Biochemist: Which surface does this nanobody cover? The target is a response regulatory domain-containing protein from Bacteroidota.

Target sequence: MNARKKILVVDDNSIHLFLIQSILLDKNYDVTVADHPQKAVELVKQNEYHLIILDIMMPDMDGFQFLDFKNTLELNKNTPVIIVSAKTDSWSIKSAFDKGASDYITKPIENEIVVRKVRDILRKH

Starting nanobody: QVQLQESGGGLVQPGGSLRLSCAASGTDVSDLPLGWYRQAPGKERELVASIYRIGLTVYAESVEGRFTISRDNVKNTLYLQMNSLKPEDTAMYYCRDSYTDSWGQGTQVTVSS

The two are predicted to dock like this:
Amino acid sequence: MNARKKILVVDDNSIHLFLIQSILLDKNYDVTVADHPQKAVELVKQNEYHLIILDIMMPDMDGFQFLDFKNTLELNKNTPVIIVSAKTDSWSIKSAFDKGASDYITKPIENEIVVRKVRDILRKH
Amino acid sequence: QVQLQESGGGLVQPGGSLRLSCAASGTDVSDLPLGWYRQAPGKERELVASIYRIGLTVYAESVEGRFTISRDNVKNTLYLQMNSLKPEDTAMYYCRDSYTDSWGQGTQVTVSS
């Protein structure tokens, strides 16, 4: 039996976590959530993921610092990251890609966009 | 407006210690997502250690247990205490504010007998 794709979702907003988790569980992914910095750090040190979905604007942990840390870990250095943000201007989106994001989801979170972007990223990898 | 200035590098023997400093101006270090990075010749810059706004620290596997990142809010300075230095720690060391993508000019650390 082939293992399901493992996805980590990092966001301090419990409503967004629940929504993304529900969308992805419905598509038969193996979903883990982290709602605070310490949990997210421990999870990526201990587990290999196929994809990380990361809210960049967390007050307790800058998402770009987390992205840089993830890239030091043999276990997850090649794991693609989709950034979730309320910022929609082209400069913010370009900056996210320049800092190593693999794709970008703007808030508000929409079912079809999440499903499509996750599927497309996982097919490439 | 954020300015970062590293100091404290030098030549040291294997097993020795150095303490790097990064003086910040233009804002408080406690408000910045700060980290130490290094670049050895012919290699890309890599994260060495970060300190998150809430005080959580993370380290690259190659330095964990030997290096300690800290900040002093009174002096507005970020530190990297480097113990048990190895030749593979030889690099230019930079502090970085990842929020504004601001870098200091760097301080050279050379570990050689």

Structural biologist: It covers a helical face and the adjoining loops. The target offers hydrophobic side chains, including Val41, Met61 and Phe69, beside polar Gln65 and acidic Asp60, Asp62 and Asp68. Numbering runs sequentially along each chain, without an antibody scheme. All the complexes are computed models, so every outcome is a prediction rather than a measurement.

Biochemist: Call the best design so far the template. What does L34H in its CDR1 do?

Structural biologist: Predicted affinity decreases. The backbone of Leu34 hydrogen-bonds to target Gln65, whereas histidine hardly reaches that residue. Binder Glu61 gains a hydrogen bond to the backbone of target Glu74, but binder Arg96 approaches the like-charged target Lys99. The lost bond and the repulsion may outweigh that gain.

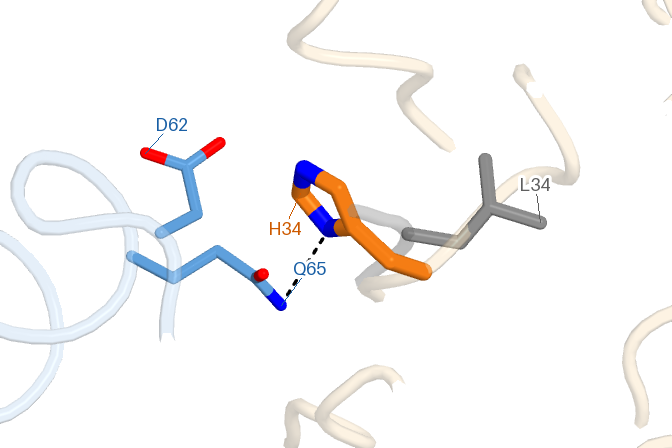
L34H beside target Asp62 and Gln65, with the old side chain gray, the new one orange and target residues blue. In every panel, a dashed line is a polar contact in that particular model; some don't hold up in repeat predictions, and the text doesn't count them.

Biochemist: And P33A, next door?

Structural biologist: This mutant is expected to be a stronger binder and becomes the template. Alanine rests against target Asp62 and Gln65 as proline does, and binder Tyr99 now meets Asp62 too. A small residue without proline's ring may let the loop settle more comfortably.

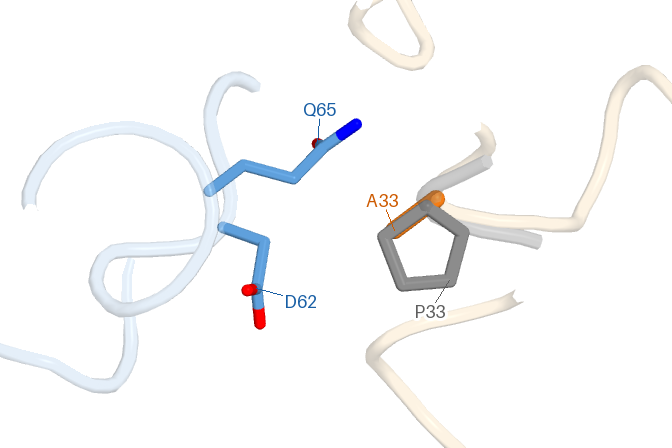
P33A with target Asp62 and Gln65.

Biochemist: What about I51V with Y52N in CDR2?

Structural biologist: Predicted affinity decreases sharply, and no reliable binding geometry emerges. In the template, Ile51 hydrogen-bonds through its backbone to target Gln65, while Tyr52 lies against target Met61 and Gln65. Losing the aromatic ring could be costly, though the replacements cannot be judged separately.

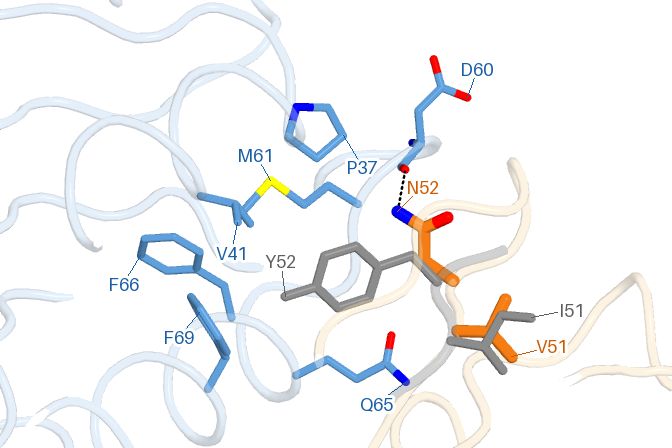
Y52N and I51V with target residues including Met61, Gln65 and Phe66.

Biochemist: How does Y59K fare?

Structural biologist: Predicted affinity is essentially unchanged, so the template stays. Tyr59 only grazes target Phe69 and Thr72, and lysine grazes just Phe69. The salt bridge from binder Glu64 to target Lys45 disappears, suggesting that it contributes little.

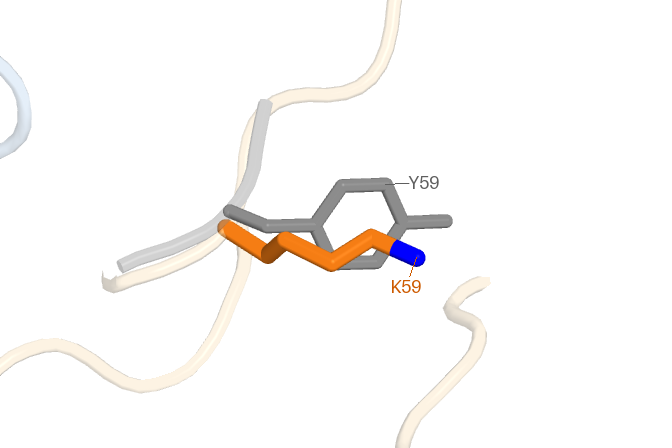
Y59K, with no target residue near enough to be drawn.

Biochemist: Suppose A33Y, I51E and I54L come together.

Structural biologist: That is expected to be a much weaker binder. Tyr33 adds hydrogen bonds with target Gln65 and the backbone of target Pro59. However, Glu51 loses the backbone bond to Gln65, Leu54 keeps target Asp60 but loses Pro37, and binder Tyr99 leaves target Asp62. The new bonds apparently cannot compensate.

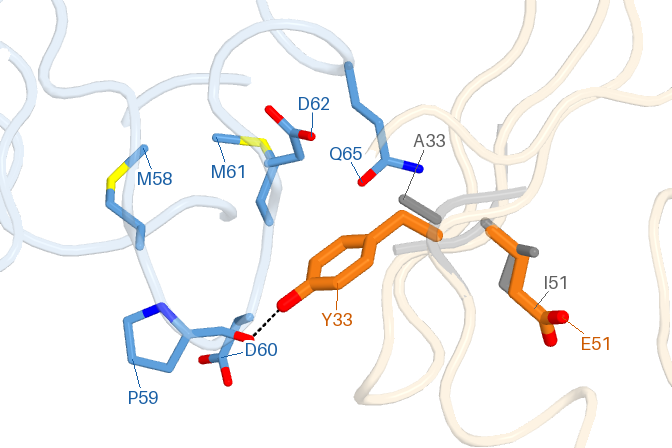
A33Y and I51E with target residues including Pro59, Asp62 and Gln65.

Biochemist: And A33H, Y52D and V58Y?

Structural biologist: There is a large decrease in predicted affinity, and the nanobody's placement becomes uncertain. Template residues Tyr52 and Val58 cover target Met61, Val41 and Phe69. Aspartate seems poorly suited to that oily surface, and the larger residues at 33 and 58 may add crowding.

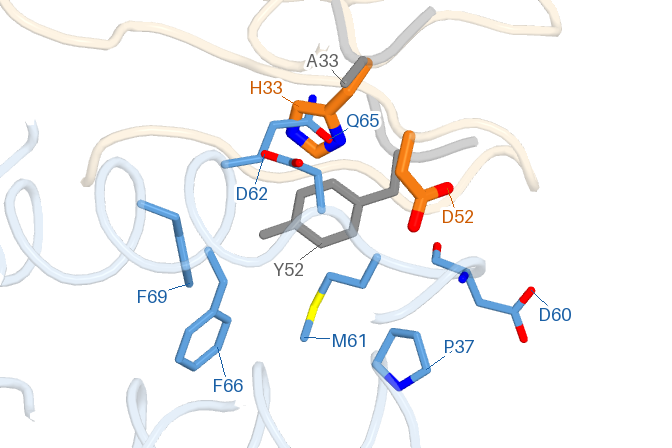
Y52D and A33H laid onto the template's pose, with target residues including Met61, Asp62 and Gln65.

Biochemist: What happens with I51L and L56V?

Structural biologist: A far weaker binder is expected, with no dependable model of its contacts. Leu56 normally touches target Pro37 and Gln38, which the shorter valine might miss. Leucine at 51 could also shift the backbone that bonds to target Gln65.

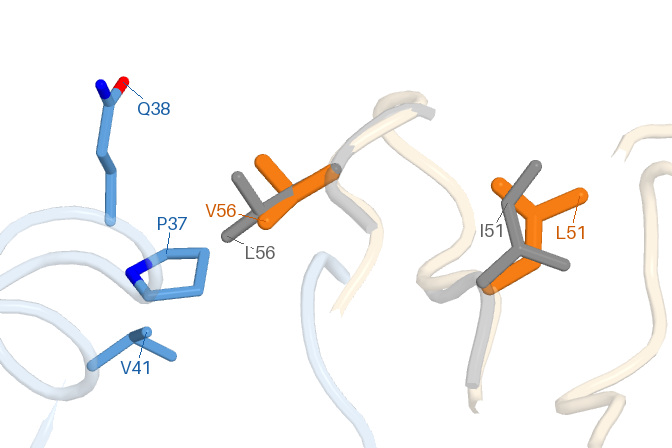
L56V and I51L with target Pro37, Gln38 and Val41.

Biochemist: How about I51M with R53Y?

Structural biologist: Predicted affinity decreases steeply, and the bound arrangement is unresolved. Arg53 only brushes target Pro59 and Asp60, so its direct contacts explain little. Removing a positive charge near an acidic loop may hurt, as may disturbing binder Ile51.

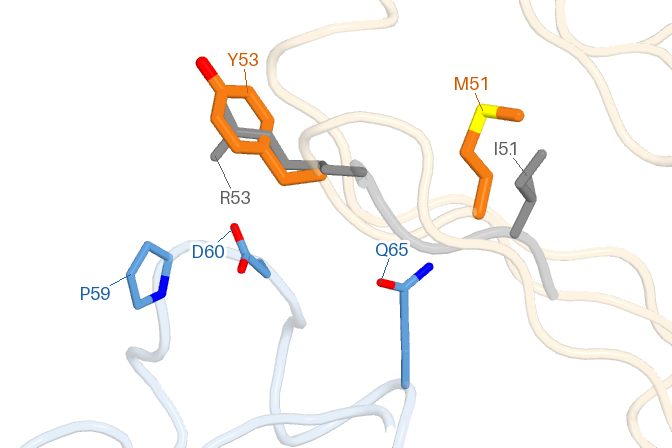
R53Y and I51M with target Pro59, Asp60 and Gln65.

Biochemist: And V58Y paired with S98Y in CDR3?

Structural biologist: This mutant is expected to be a much weaker binder, and it finds no convincing position on the target. Val58 sits against target Val41 and Phe69, and Ser98 hydrogen-bonds to target Asp62. Either site might struggle to accommodate a rigid ring.

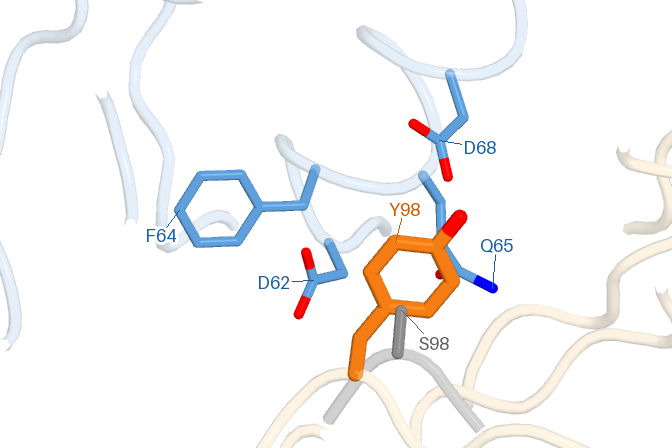
S98Y with target Asp62, Phe64, Gln65 and Asp68.

Biochemist: What does V58F do alone?

Structural biologist: Predicted affinity decreases greatly, again without a trustworthy complex. Phenylalanine is hydrophobic like valine, so I infer that space against target Val41 and Phe69 is limited. That also fits both mutants carrying tyrosine here.

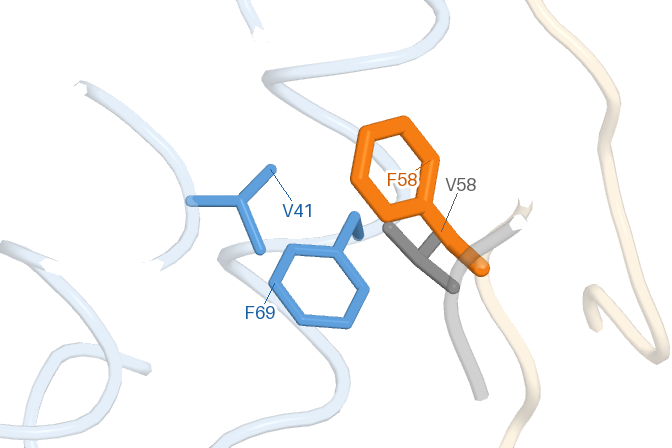
V58F with target Val41 and Phe69.

Biochemist: What about Y59M?

Structural biologist: It is expected to bind about as well as the template, which keeps Tyr59. Methionine merely skims target Phe69. As with lysine, the side chain seems too peripheral to matter much.

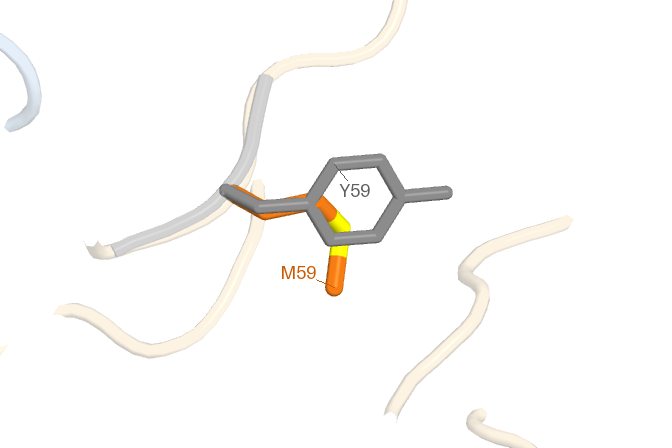
Y59M, with no target residue within drawing range.

Biochemist: And A33T?

Structural biologist: Predicted affinity decreases sharply. Threonine still contacts target Asp62 and Gln65, but binder Tyr99 loses its contact with Asp62. A branched side chain may fit less well than alanine, although the contacts hardly explain so large an effect.

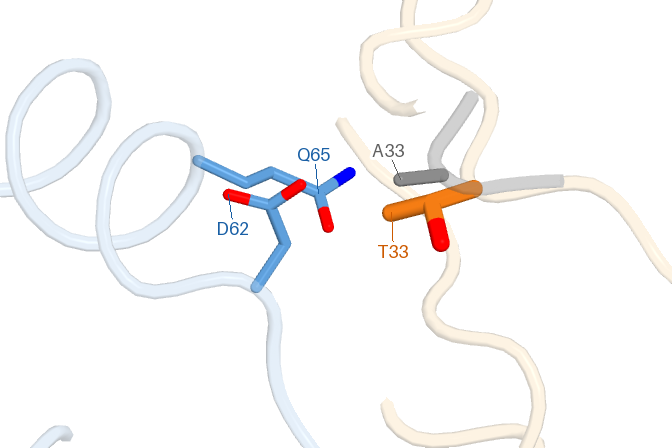
A33T with target Asp62 and Gln65.

Biochemist: What comes of I54N?

Structural biologist: Predicted affinity increases, and Asn54 joins Ala33 in the template. Isoleucine touches target Pro37 and Asp60. Asparagine gives up Pro37, but both it and binder Arg53 now nestle against Asp60 and form backbone-to-backbone hydrogen bonds with it. Asparagine readily adopts turn conformations that are awkward for isoleucine, which may help the loops pair.

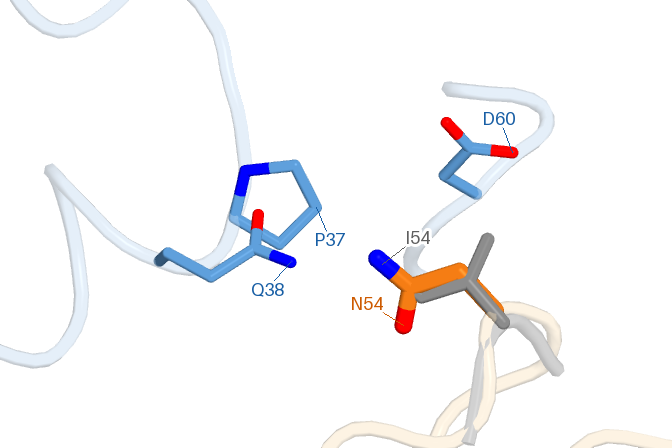
I54N with target Pro37, Gln38 and Asp60.

Biochemist: How does G35V with Y52R compare?

Structural biologist: It is expected to be a far weaker binder, with no reliable docked structure. Gly35 lies just within reach of target Gln65, perhaps leaving no room for valine. Arginine at 52 would meanwhile bring a charge against hydrophobic target Met61. Either could be responsible.

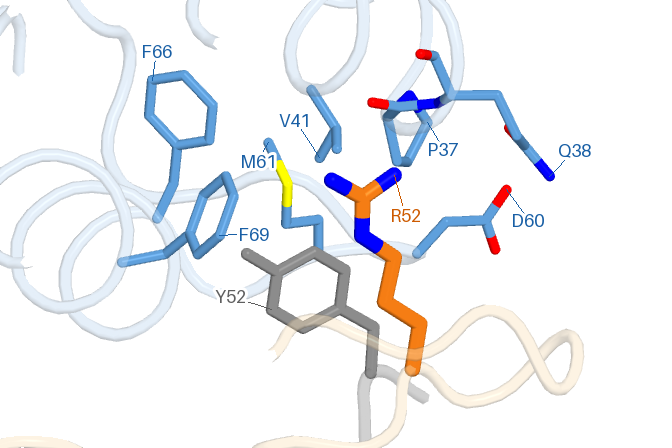
Y52R laid onto the template's pose, with target residues including Val41, Met61 and Phe66.

Biochemist: And Y52F with T57P?

Structural biologist: A stronger binder is expected, and both replacements enter the template. Phe52 keeps target Met61 and Gln65 and adds Val41 and Phe66, though binder Tyr37 loses its packing against target Asp68. Without the hydroxyl, the ring probably suits this hydrophobic patch better. Neither threonine nor proline at 57 makes lasting contact with the target, but proline could shape the loop, so the credit cannot be assigned.

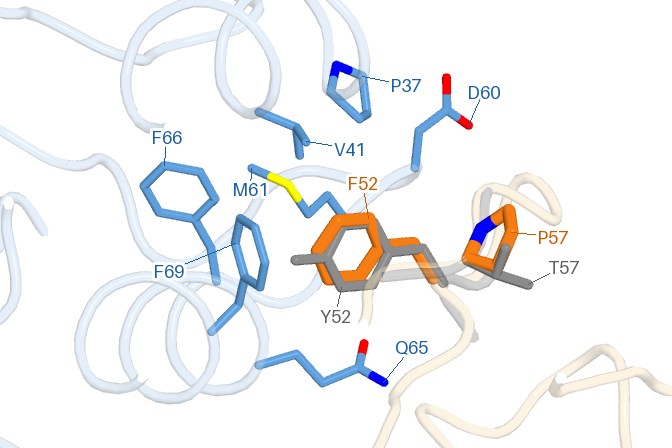
Y52F and T57P with target residues including Val41, Met61, Gln65 and Phe66.

Biochemist: What about F52W with Y59E?

Structural biologist: Predicted affinity decreases greatly. Tryptophan keeps phenylalanine's contacts and adds target Pro37, but binder Arg53 and Asn54 lose their backbone bonds to target Asp60. The larger ring may prise the loops apart. Glu59 scarcely meets target Phe69, though its negative charge could also count against it.

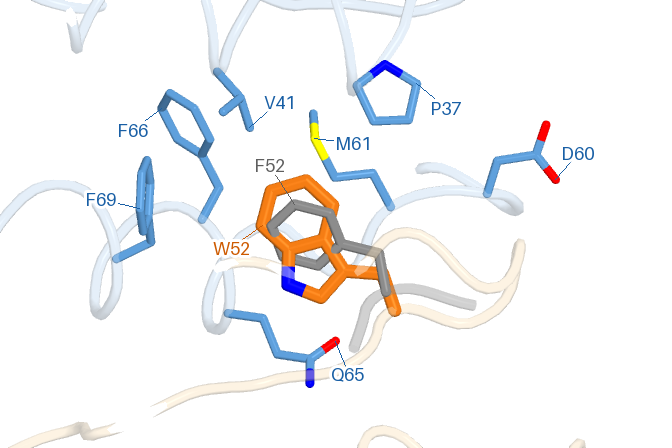
F52W with target residues including Pro37, Asp60 and Met61.

Biochemist: What do S30R, D31R and S98R do together?

Structural biologist: Predicted affinity increases, making this the template. Ser98's hydrogen bond to target Asp62 gives way to an arginine that lies along target Phe64, Gln65, Asp68 and Lys99, forming a salt bridge with Asp68 despite the lysine's like charge. Binder Arg53 gains a salt bridge to Asp62, while binder Ala60 and Tyr99 lose their packing against target Thr72 and Asp62, respectively. Positions 30 and 31 make no persistent contact before or after, yet their added positive charge may help near an acidic surface, so Arg98 cannot take sole credit.

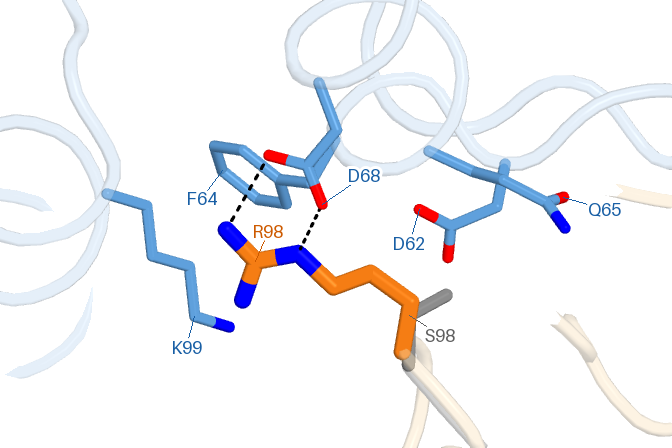
S98R with target Asp62, Phe64, Gln65, Asp68 and Lys99.

Biochemist: And G35E?

Structural biologist: The mutant is expected to be a much weaker binder. Like glycine, glutamate hardly engages target Gln65, but other contacts suffer: binder Ala33 leaves target Asp62, Leu34 loses its bond to Gln65, and Arg96 loses its salt bridge to target Asp68. Binder Arg53 gains hydrogen bonds to the target backbone at Met58 and Pro59, and Ala60 regains target Thr72, apparently without making up the loss. Added bulk or charge probably displaces the neighbours.

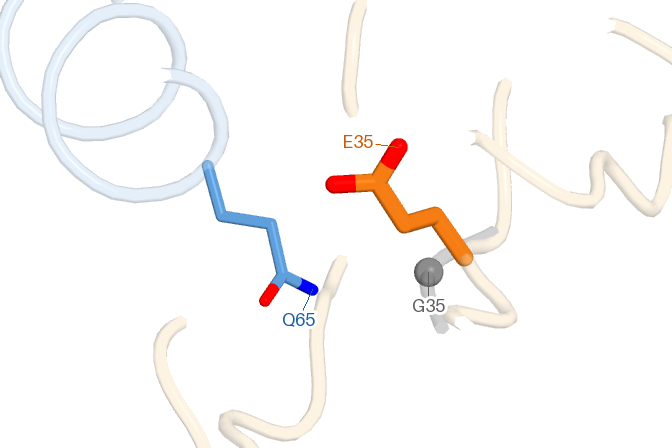
G35E with target Gln65.

Biochemist: How does Y99R fare?

Structural biologist: Predicted affinity holds about level, and the template keeps Tyr99. Either side chain only brushes target Asp62. Binder Arg53 gains packing against Asp62 and hydrogen bonds to the backbone of target Met58 and Pro59, with no evident benefit.

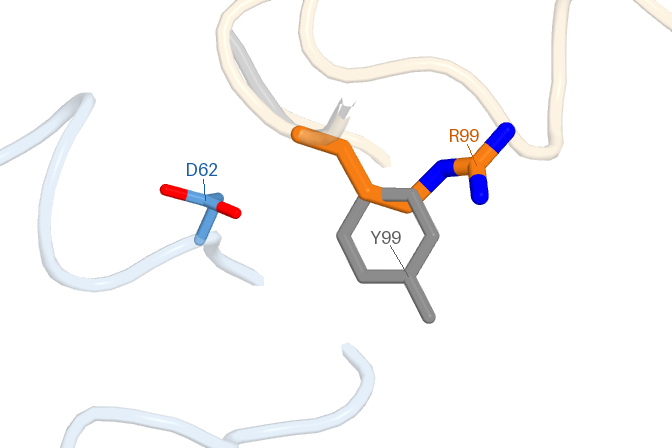
Y99R with target Asp62.

Biochemist: Which design comes out best overall?

Structural biologist: The template carrying S30R, D31R, P33A, Y52F, I54N, T57P and S98R. It is expected to be a much stronger binder than the starting nanobody, and its interface is modelled with confidence.

Final sequence: QVQLQESGGGLVQPGGSLRLSCAASGTDVRRLALGWYRQAPGKERELVASIFRNGLPVYAESVEGRFTISRDNVKNTLYLQMNSLKPEDTAMYYCRDRYTDSWGQGTQVTVSS

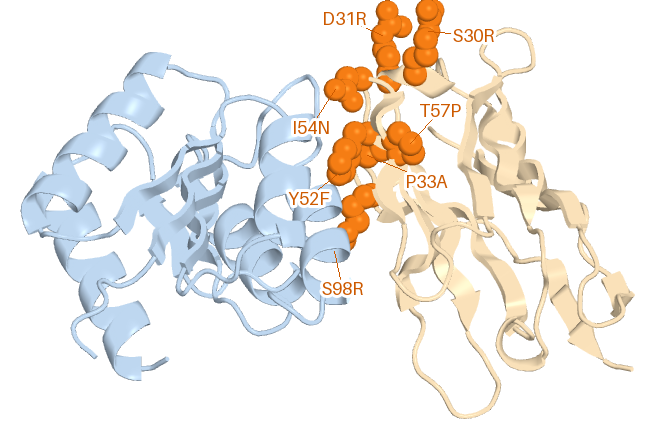
The whole final complex, with the target pale blue, the binder pale orange and side chains that differ from the start as orange spheres.

Biochemist: So what does this target want from a binder?

Structural biologist: The predictions favor closely sized hydrophobic residues: Phe52 against target Val41, Met61 and Phe66, compact Val58 against target Val41 and Phe69, and Leu47 and Leu56 alongside. They also favor backbone hydrogen bonds, from binder Leu34 and Ile51 to target Gln65, and from binder Arg53 and the turn-friendly Asn54 to target Asp60. Positive charge appears to suit the acidic patch, with binder Arg53 at target Asp62, and binder Arg96 and Arg98 joining Tyr37 at target Asp68.

On the binder, they favor keeping Ala33 and Gly35 small and avoiding aromatic rings at 58. Charged residues, asparagine or tryptophan at 52 look risky, as does replacing Ile51, although that evidence comes only from combined replacements. Positions 59 and 99 tolerate some variation, with little predicted gain.